The target, an N6-adenosine-methyltransferase or one domain of it: MNFIKSDYKDFIMSMNHYDVVIIDPPWNFNDKHPSTKNQLSYNLWDDNIECLKFVFENIKCDYLFLWTCNSLLMDVFKSSTNFDYKTCVTWRKLTTKGNDFYGLGSTFRNSTEQLLVFQKPNTKCLKLSLRTIINEECGKRTCKPKNFEYNLFEKLIGKNMKICYIFSGIYLEKFKNLEIDCVDCVDF

The starting design, a 63-residue minibinder: MTVEEEAQEMFDMYVEDNGLDGGFDAFMDHMEYAAEHDENGIFSPEEKEEFLELQRELYEENQ

In silico complex, binder last:
Amino acid sequence: MNFIKSDYKDFIMSMNHYDVVIIDPPWNFNDKHPSTKNQLSYNLWDDNIECLKFVFENIKCDYLFLWTCNSLLMDVFKSSTNFDYKTCVTWRKLTTKGNDFYGLGSTFRNSTEQLLVFQKPNTKCLKLSLRTIINEECGKRTCKPKNFEYNLFEKLIGKNMKICYIFSGIYLEKFKNLEIDCVDCVDF
Amino acid sequence: MTVEEEAQEMFDMYVEDNGLDGGFDAFMDHMEYAAEHDENGIFSPEEKEEFLELQRELYEENQ
Repeated sequence: MNFIKSDYKDFIMSMNHYDVVIIDPPWNFNDKHPSTKNQLSYNLWDDNIECLKFVFENIKCDYLFLWTCNSLLMDVFKSSTNFDYKTCVTWRKLTTKGNDFYGLGSTFRNSTEQLLVFQKPNTKCLKLSLRTIINEECGKRTCKPKNFEYNLFEKLIGKNMKICYIFSGIYLEKFKNLEIDCVDCVDF
Repeated sequence: MTVEEEAQEMFDMYVEDNGLDGGFDAFMDHMEYAAEHDENGIFSPEEKEEFLELQRELYEENQ
């Protein structure tokens, strides 16, 4: 694993081409509370749509895998220029006891998150034989499902793909032997 | 719904499904994940902090 610390816009503007980029954006869910938007302690995107458009317009890859959630789907699709949407992998989030996770209450309590699959036009079909459902525990902290991600990366590496993970977070011992580039943007 | 009502409801649902025998860290990991992924923007950042403090208090009261 190659571990890079960078501002994400600087990294994207200078990056080499990758076959696959995976991105886990620091979404801003506080846009309904404008008086608190300036609390930089959370290190979140200021405007989800503007930041998404920057990514879709400038990212240098054949496939873009985007972690998102149900409430953001419309914003993502509005921003998805230059890419074709292909499919969605649904993560069924589990508790440590194997029961469904529950989020904060609205009409429904969210128990899933989504990995959206985007492809540049005229890209050769990538065949992974992975299913569109993930049953995995929410880990310690707010991490994405690391067992699924490890398996995905291992299969991509087995197909000689160059892989970058943007907003990967801290260094993960689990990924140390994988030939992937991980970009930690937390401090920026 | 108030922050207090939501904290109590989530605490009760968590206890019913999972119990508290998994420990404080597992409990707080769940509540912190829920607050961070408030995708409908139900609470402000200040209210999320209050929610988490209420969860710590509820856990301690039910030991």

The site consisted mostly of target loops. The binder's first helix lay along the stretch from Thr95 to Arg109, its second helix set Tyr33 against the target's Trp91, Lys93 and Phe101, and the following loop reached the target's Phe29, Ser71 and Leu104. All structures and effects on binding came from computer predictions, and none was measured. Each design was made from the best so far, called the parent, and every substitution was in the binder.

## Design 1: positions 34 and 42

Glutamine was put in place of both Ala34, which touched the target's Gly103, and Ile42, which lay against its Leu104, Gly105 and Ser106. In this mutant, predicted binding was about preserved, and the starting design remained the parent. The glutamines hydrogen-bonded to the target backbone at Tyr102 and Gly105, perhaps offsetting lost nonpolar contact.

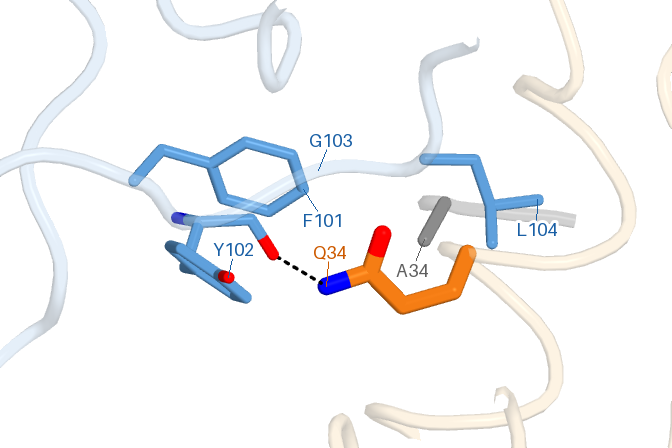
Glutamine in place of Ala34 near target residues Phe101 to Leu104, with the old side chain gray, the new one orange and the target blue. Here and below, any dashes link polar atoms that lie close in one sampled model; some don't hold up in repeat predictions, and the text doesn't count them.

## Design 2: position 21

Alanine in place of Asp21 removed a carboxylate that had paired with the target's Lys97. The substitution had little effect on predicted binding and was not kept. Ala21 found no lasting partner, so the salt bridge had probably contributed little.

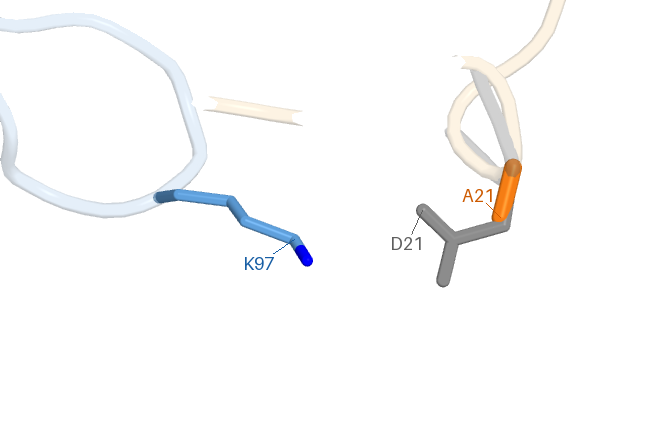
Alanine in place of Asp21, beside the target's Lys97.

## Design 3: positions 40 and 42

Aspartate replaced Asn40, whose backbone hydrogen-bonded to the target's Lys32, and valine replaced Ile42 at the target's Leu104 to Ser106. The variant was predicted to be neither stronger nor weaker, and the parent stood. Asp40 hydrogen-bonded to Ser106 while Val42 reached only Leu104, possibly an even exchange.

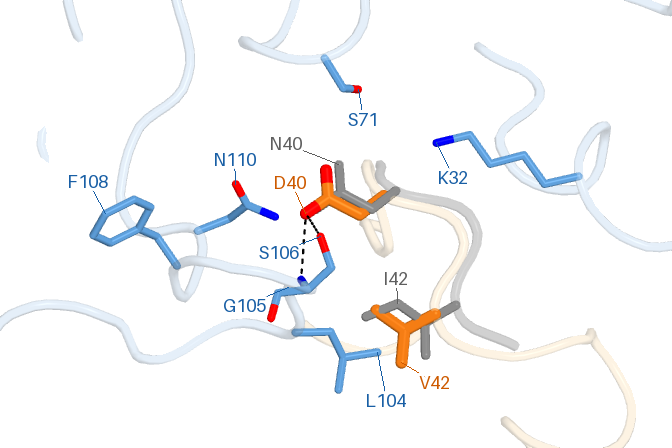
Aspartate in place of Asn40 and valine in place of Ile42, near the target's Lys32 and Leu104 to Ser106.

## Design 4: position 22

Valine was tried in place of Gly22, a loop residue with no persistent target contact. By the model's reckoning this was a stronger binder, and it became the parent. Val22 rested against the target's Lys97. Lysine's hydrocarbon stem offers a surface for nonpolar packing, which may explain the gain, as might a stiffer loop.

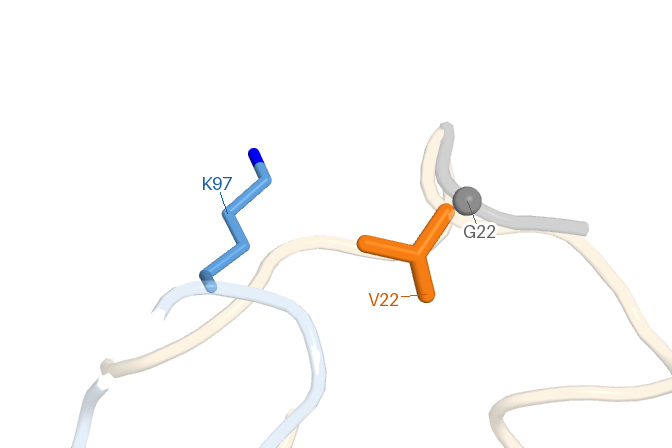
Valine in place of Gly22, beside the target's Lys97.

## Design 5: position 46

Arginine took the place of Glu46, which only grazed the target's Gln39. Predicted binding was essentially preserved, and the parent was retained. Arg46 made no regular contact, so the charge reversal probably lay too far out to matter.

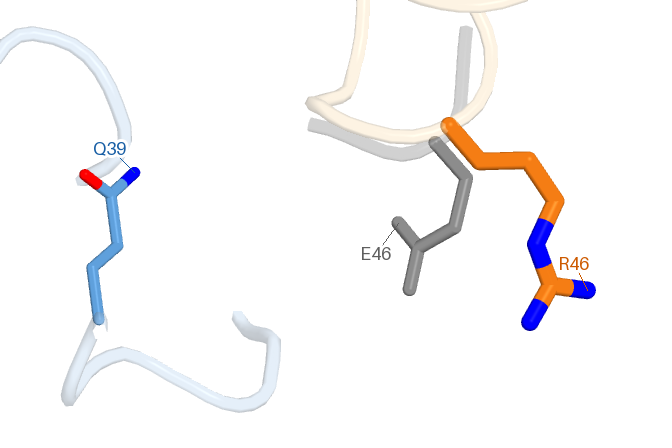
Arginine in place of Glu46, near the target's Gln39.

## Design 6: positions 36 and 40

Glutamine replaced both Glu36, which touched the target's Arg141, and Asn40, which in this parent hydrogen-bonded to its Ser106. Together they improved predicted binding and were carried forward. Gln36 lay on the target's Thr142, while Gln40 hydrogen-bonded to its Ser106 and Asn110 side chains and to the backbone of Ser106 and Phe108. The longer amide's reach was a plausible cause, although neither substitution was tested alone.

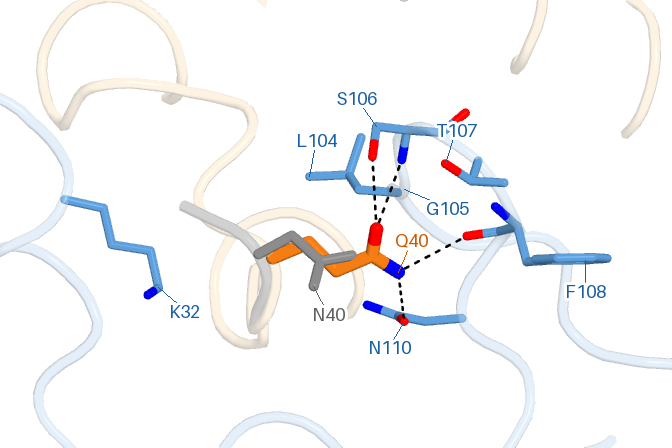
Glutamine in place of Asn40, near the target's Gly105, Ser106, Phe108 and Asn110.

## Design 7: positions 33 and 45

Phenylalanine was put in place of Tyr33, which nestled among the target's Trp91, Lys93 and Phe101 and hydrogen-bonded to its Glu113. Glutamate replaced Pro45, which touched the target's Gln39. The variant was the weaker binder in the prediction and was dropped. Phe33 kept much of the packing but lost Glu113, and Glu45 bonded to the target's Asn30. The missing hydroxyl may have been responsible, but so may the loss of proline at the start of the third helix.

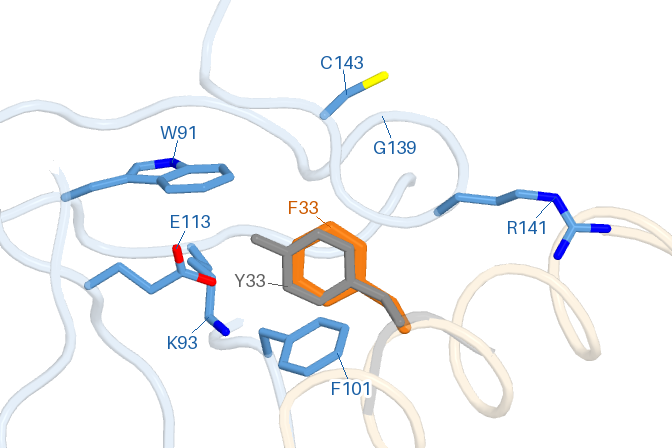
Phenylalanine in place of Tyr33, among the target's Trp91, Lys93, Phe101 and Glu113.

## Design 8: positions 36 and 41

Alanine replaced Gln36, which lay on the target's Thr142, and tyrosine replaced Gly41, whose backbone bonded to the target's His33. The model judged this a stronger binder, making it the new parent. Ala36 touched the target's Arg141, and Tyr41 leaned on its Phe29 while hydrogen-bonding to the Asn28 backbone. The binder's Asp29 also gained a salt bridge to the target's Lys140. Added contact on both flanks may have helped, but the two substitutions could not be separated.

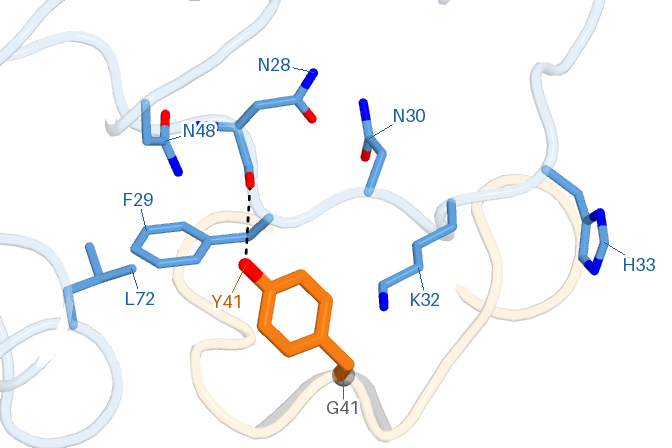
Tyrosine in place of Gly41, near the target's Asn28, Phe29 and His33.

## Design 9: position 41

Isoleucine was tried in place of Tyr41, the new partner of the target's Asn28 and Phe29. Predicted binding was about preserved, and tyrosine stayed. Ile41 merely brushed the target's Phe29 and Asn30, suggesting that the ring and its hydrogen bond were not essential to the preceding gain.

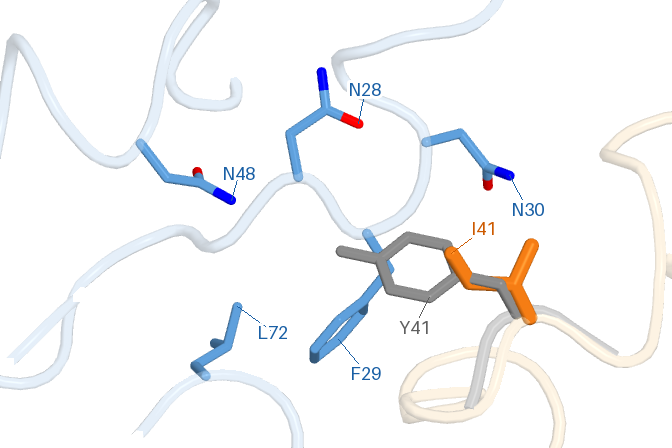
Isoleucine in place of Tyr41, near the target's Asn28, Phe29 and Asn30.

## Design 10: positions 18 and 43

Leucine replaced both Asn18, which hydrogen-bonded to the target's Thr95, and Phe43, which lay on its Leu104. The pair impaired predicted binding and was discarded. Leu18 touched Thr95 and Lys97 but could not supply the side-chain hydrogen bond, while Leu43 still met Leu104. Either the lost polar contact or the smaller side chain at 43 could have been the cause.

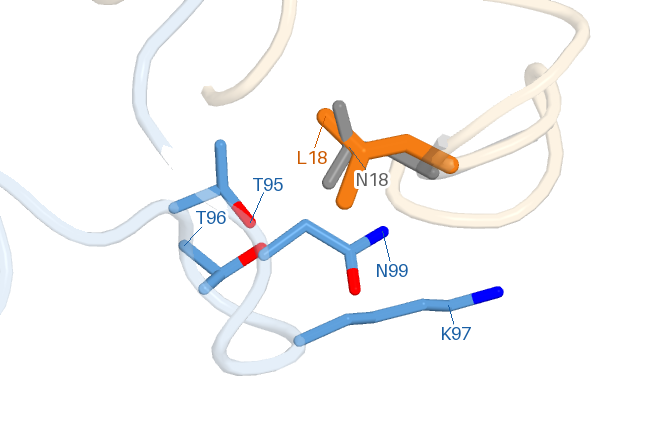
Leucine in place of Asn18, near the target's Thr95 and Lys97.

## Design 11: positions 18 and 21

Proline was put in place of Asn18, the partner of the target's Thr95, and alanine in place of Asp21, the partner of its Lys97. The variant was predicted to be much the weaker binder and was set aside. The Thr95 hydrogen bond and the salt bridge both disappeared, as did the binder's Val22 contact with Lys97. Alanine had been tolerated in design 2, albeit in another parent, so suspicion fell on proline, which may have distorted the end of the first helix.

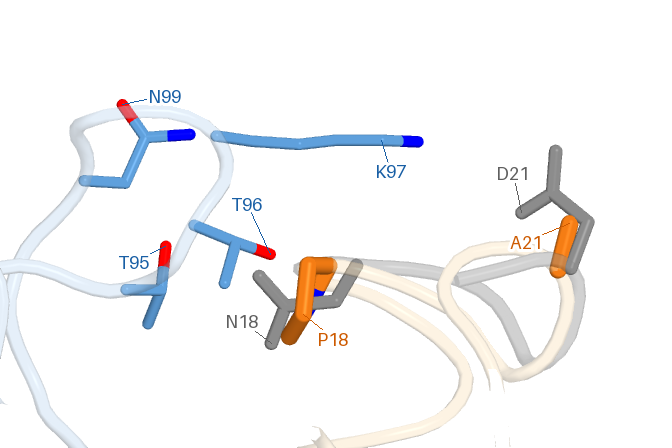
Proline in place of Asn18 and alanine in place of Asp21, near the target's Thr95, Lys97 and Asn99.

## Design 12: position 18

Aspartate replaced Asn18, which met the target's Thr95 through its side chain and Lys97 through its backbone. By the model's reckoning the variant bound more strongly, and it became the parent. Asp18 kept those contacts and added a hydrogen bond to the target's Asn99. This site appeared to suit a small hydrogen-bond acceptor, and the nearby lysine may have favored its negative charge.

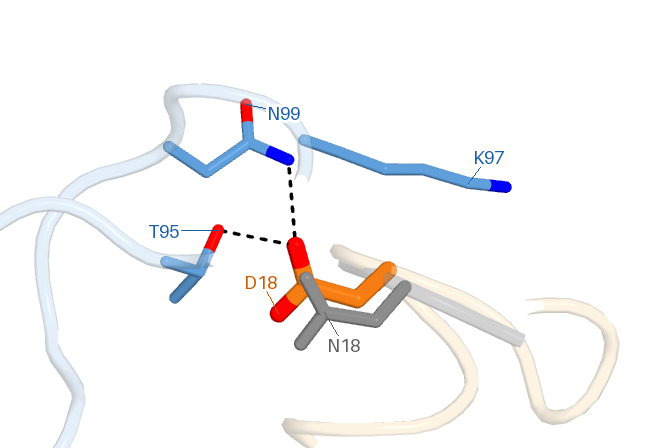
Aspartate in place of Asn18, near the target's Thr95, Lys97 and Asn99.

## Design 13: position 38

Tyrosine was tried in place of Asp38, which touched the target's Leu104. Predicted binding was greatly diminished, and the parent stood. Tyr38 lay instead against the target's Phe29, Cys69 and Glu113, while the binder's Tyr33 lost its packing on Glu113 and Glu39 its contact with Phe29. The bulky ring had probably crowded its neighbors.

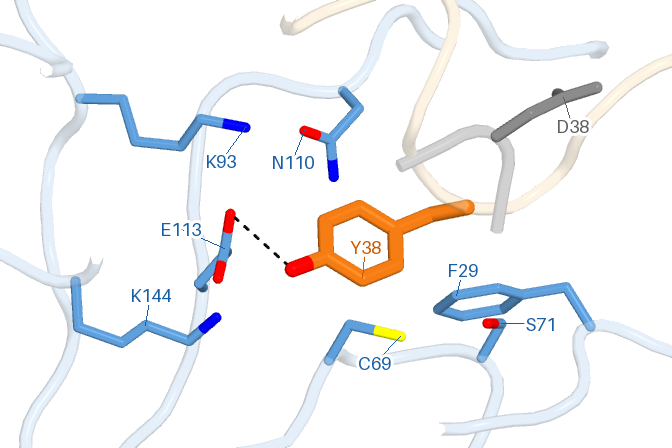
Tyrosine in place of Asp38, near the target's Phe29, Cys69 and Glu113.

## Design 14: positions 37 and 48

Glycine replaced His37, which rested on the target's Phe29 and Glu113. Histidine replaced Lys48, which hydrogen-bonded to the target's Asn30 and the Phe29 backbone. The substitutions severely impaired predicted binding and were not kept. Gly37 scarcely reached Phe29, and His48 had no stable partner. Glycine may also have loosened the loop, but each position's share of the loss was unresolved.

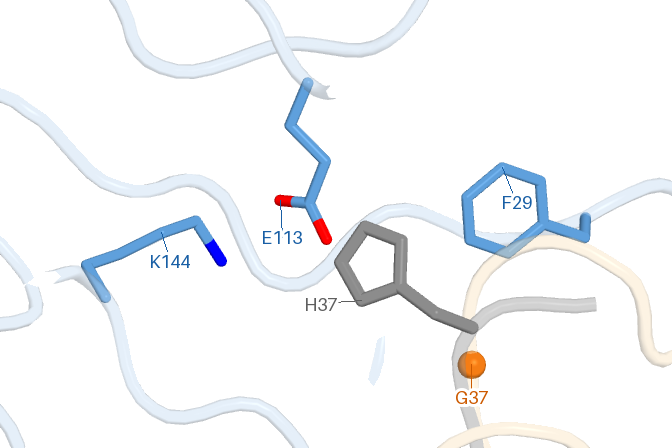
Glycine in place of His37, near the target's Phe29 and Glu113.

## Design 15: positions 29 and 42

Asparagine was put in place of Asp29, which formed a salt bridge with the target's Lys140, and valine in place of Ile42, which covered its Leu104 to Ser106. The variant was the weaker binder in the prediction and was dropped. Asn29 traded the salt bridge for a hydrogen bond to the target's Gly139 backbone, Val42 lost Ser106, and the binder's Tyr33 packed less extensively. Valine had appeared in design 3 without evident cost, which tentatively implicated the lost charge.

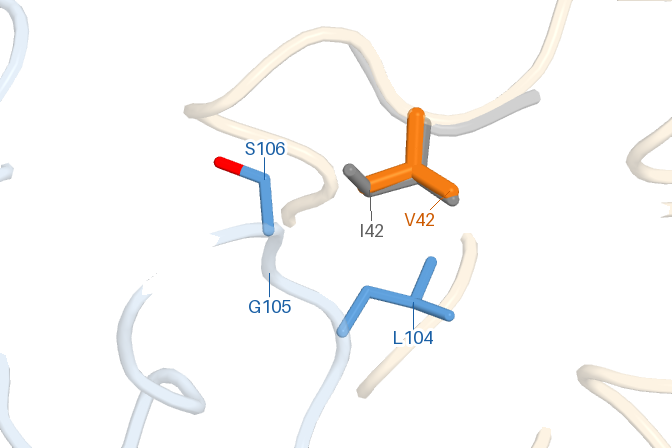
Valine in place of Ile42, beside the target's Leu104, Gly105 and Ser106.

## What the predictions favored

Design 12, carrying Asp18, Val22, Ala36, Gln40 and Tyr41, was the best overall. Its interface was modelled with confidence, and it was predicted to bind far better than the starting design.

Its sequence: MTVEEEAQEMFDMYVEDDGLDVGFDAFMDHMEYAAAHDEQYIFSPEEKEEFLELQRELYEENQ

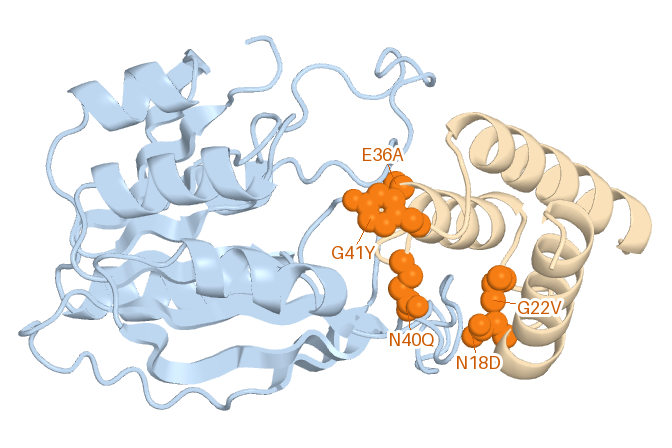
The final complex, with the target pale blue, the binder pale orange and the side chains that differ from the start as orange spheres.

The predictions favored aspartate at binder position 18, facing the target's Thr95 and Asn99, and a nonpolar valine at 22 against its Lys97. Support for the binder's Tyr33 in the aromatic pocket, Gln40 at the target's Ser106 loop, His37 and Lys48 near its Phe29, and Asp29 opposite its Lys140 came from paired substitutions and was less certain. The binder's Met10, Met13 and Glu39 also carried the modelled interface but were never varied. Positions 21, 41 and 46 tolerated the alternatives tried.

The predictions argued against a bulky ring at 38 and, more tentatively, against proline or leucine at 18 and the removal of side chains that reached the target's Phe29 and Glu113.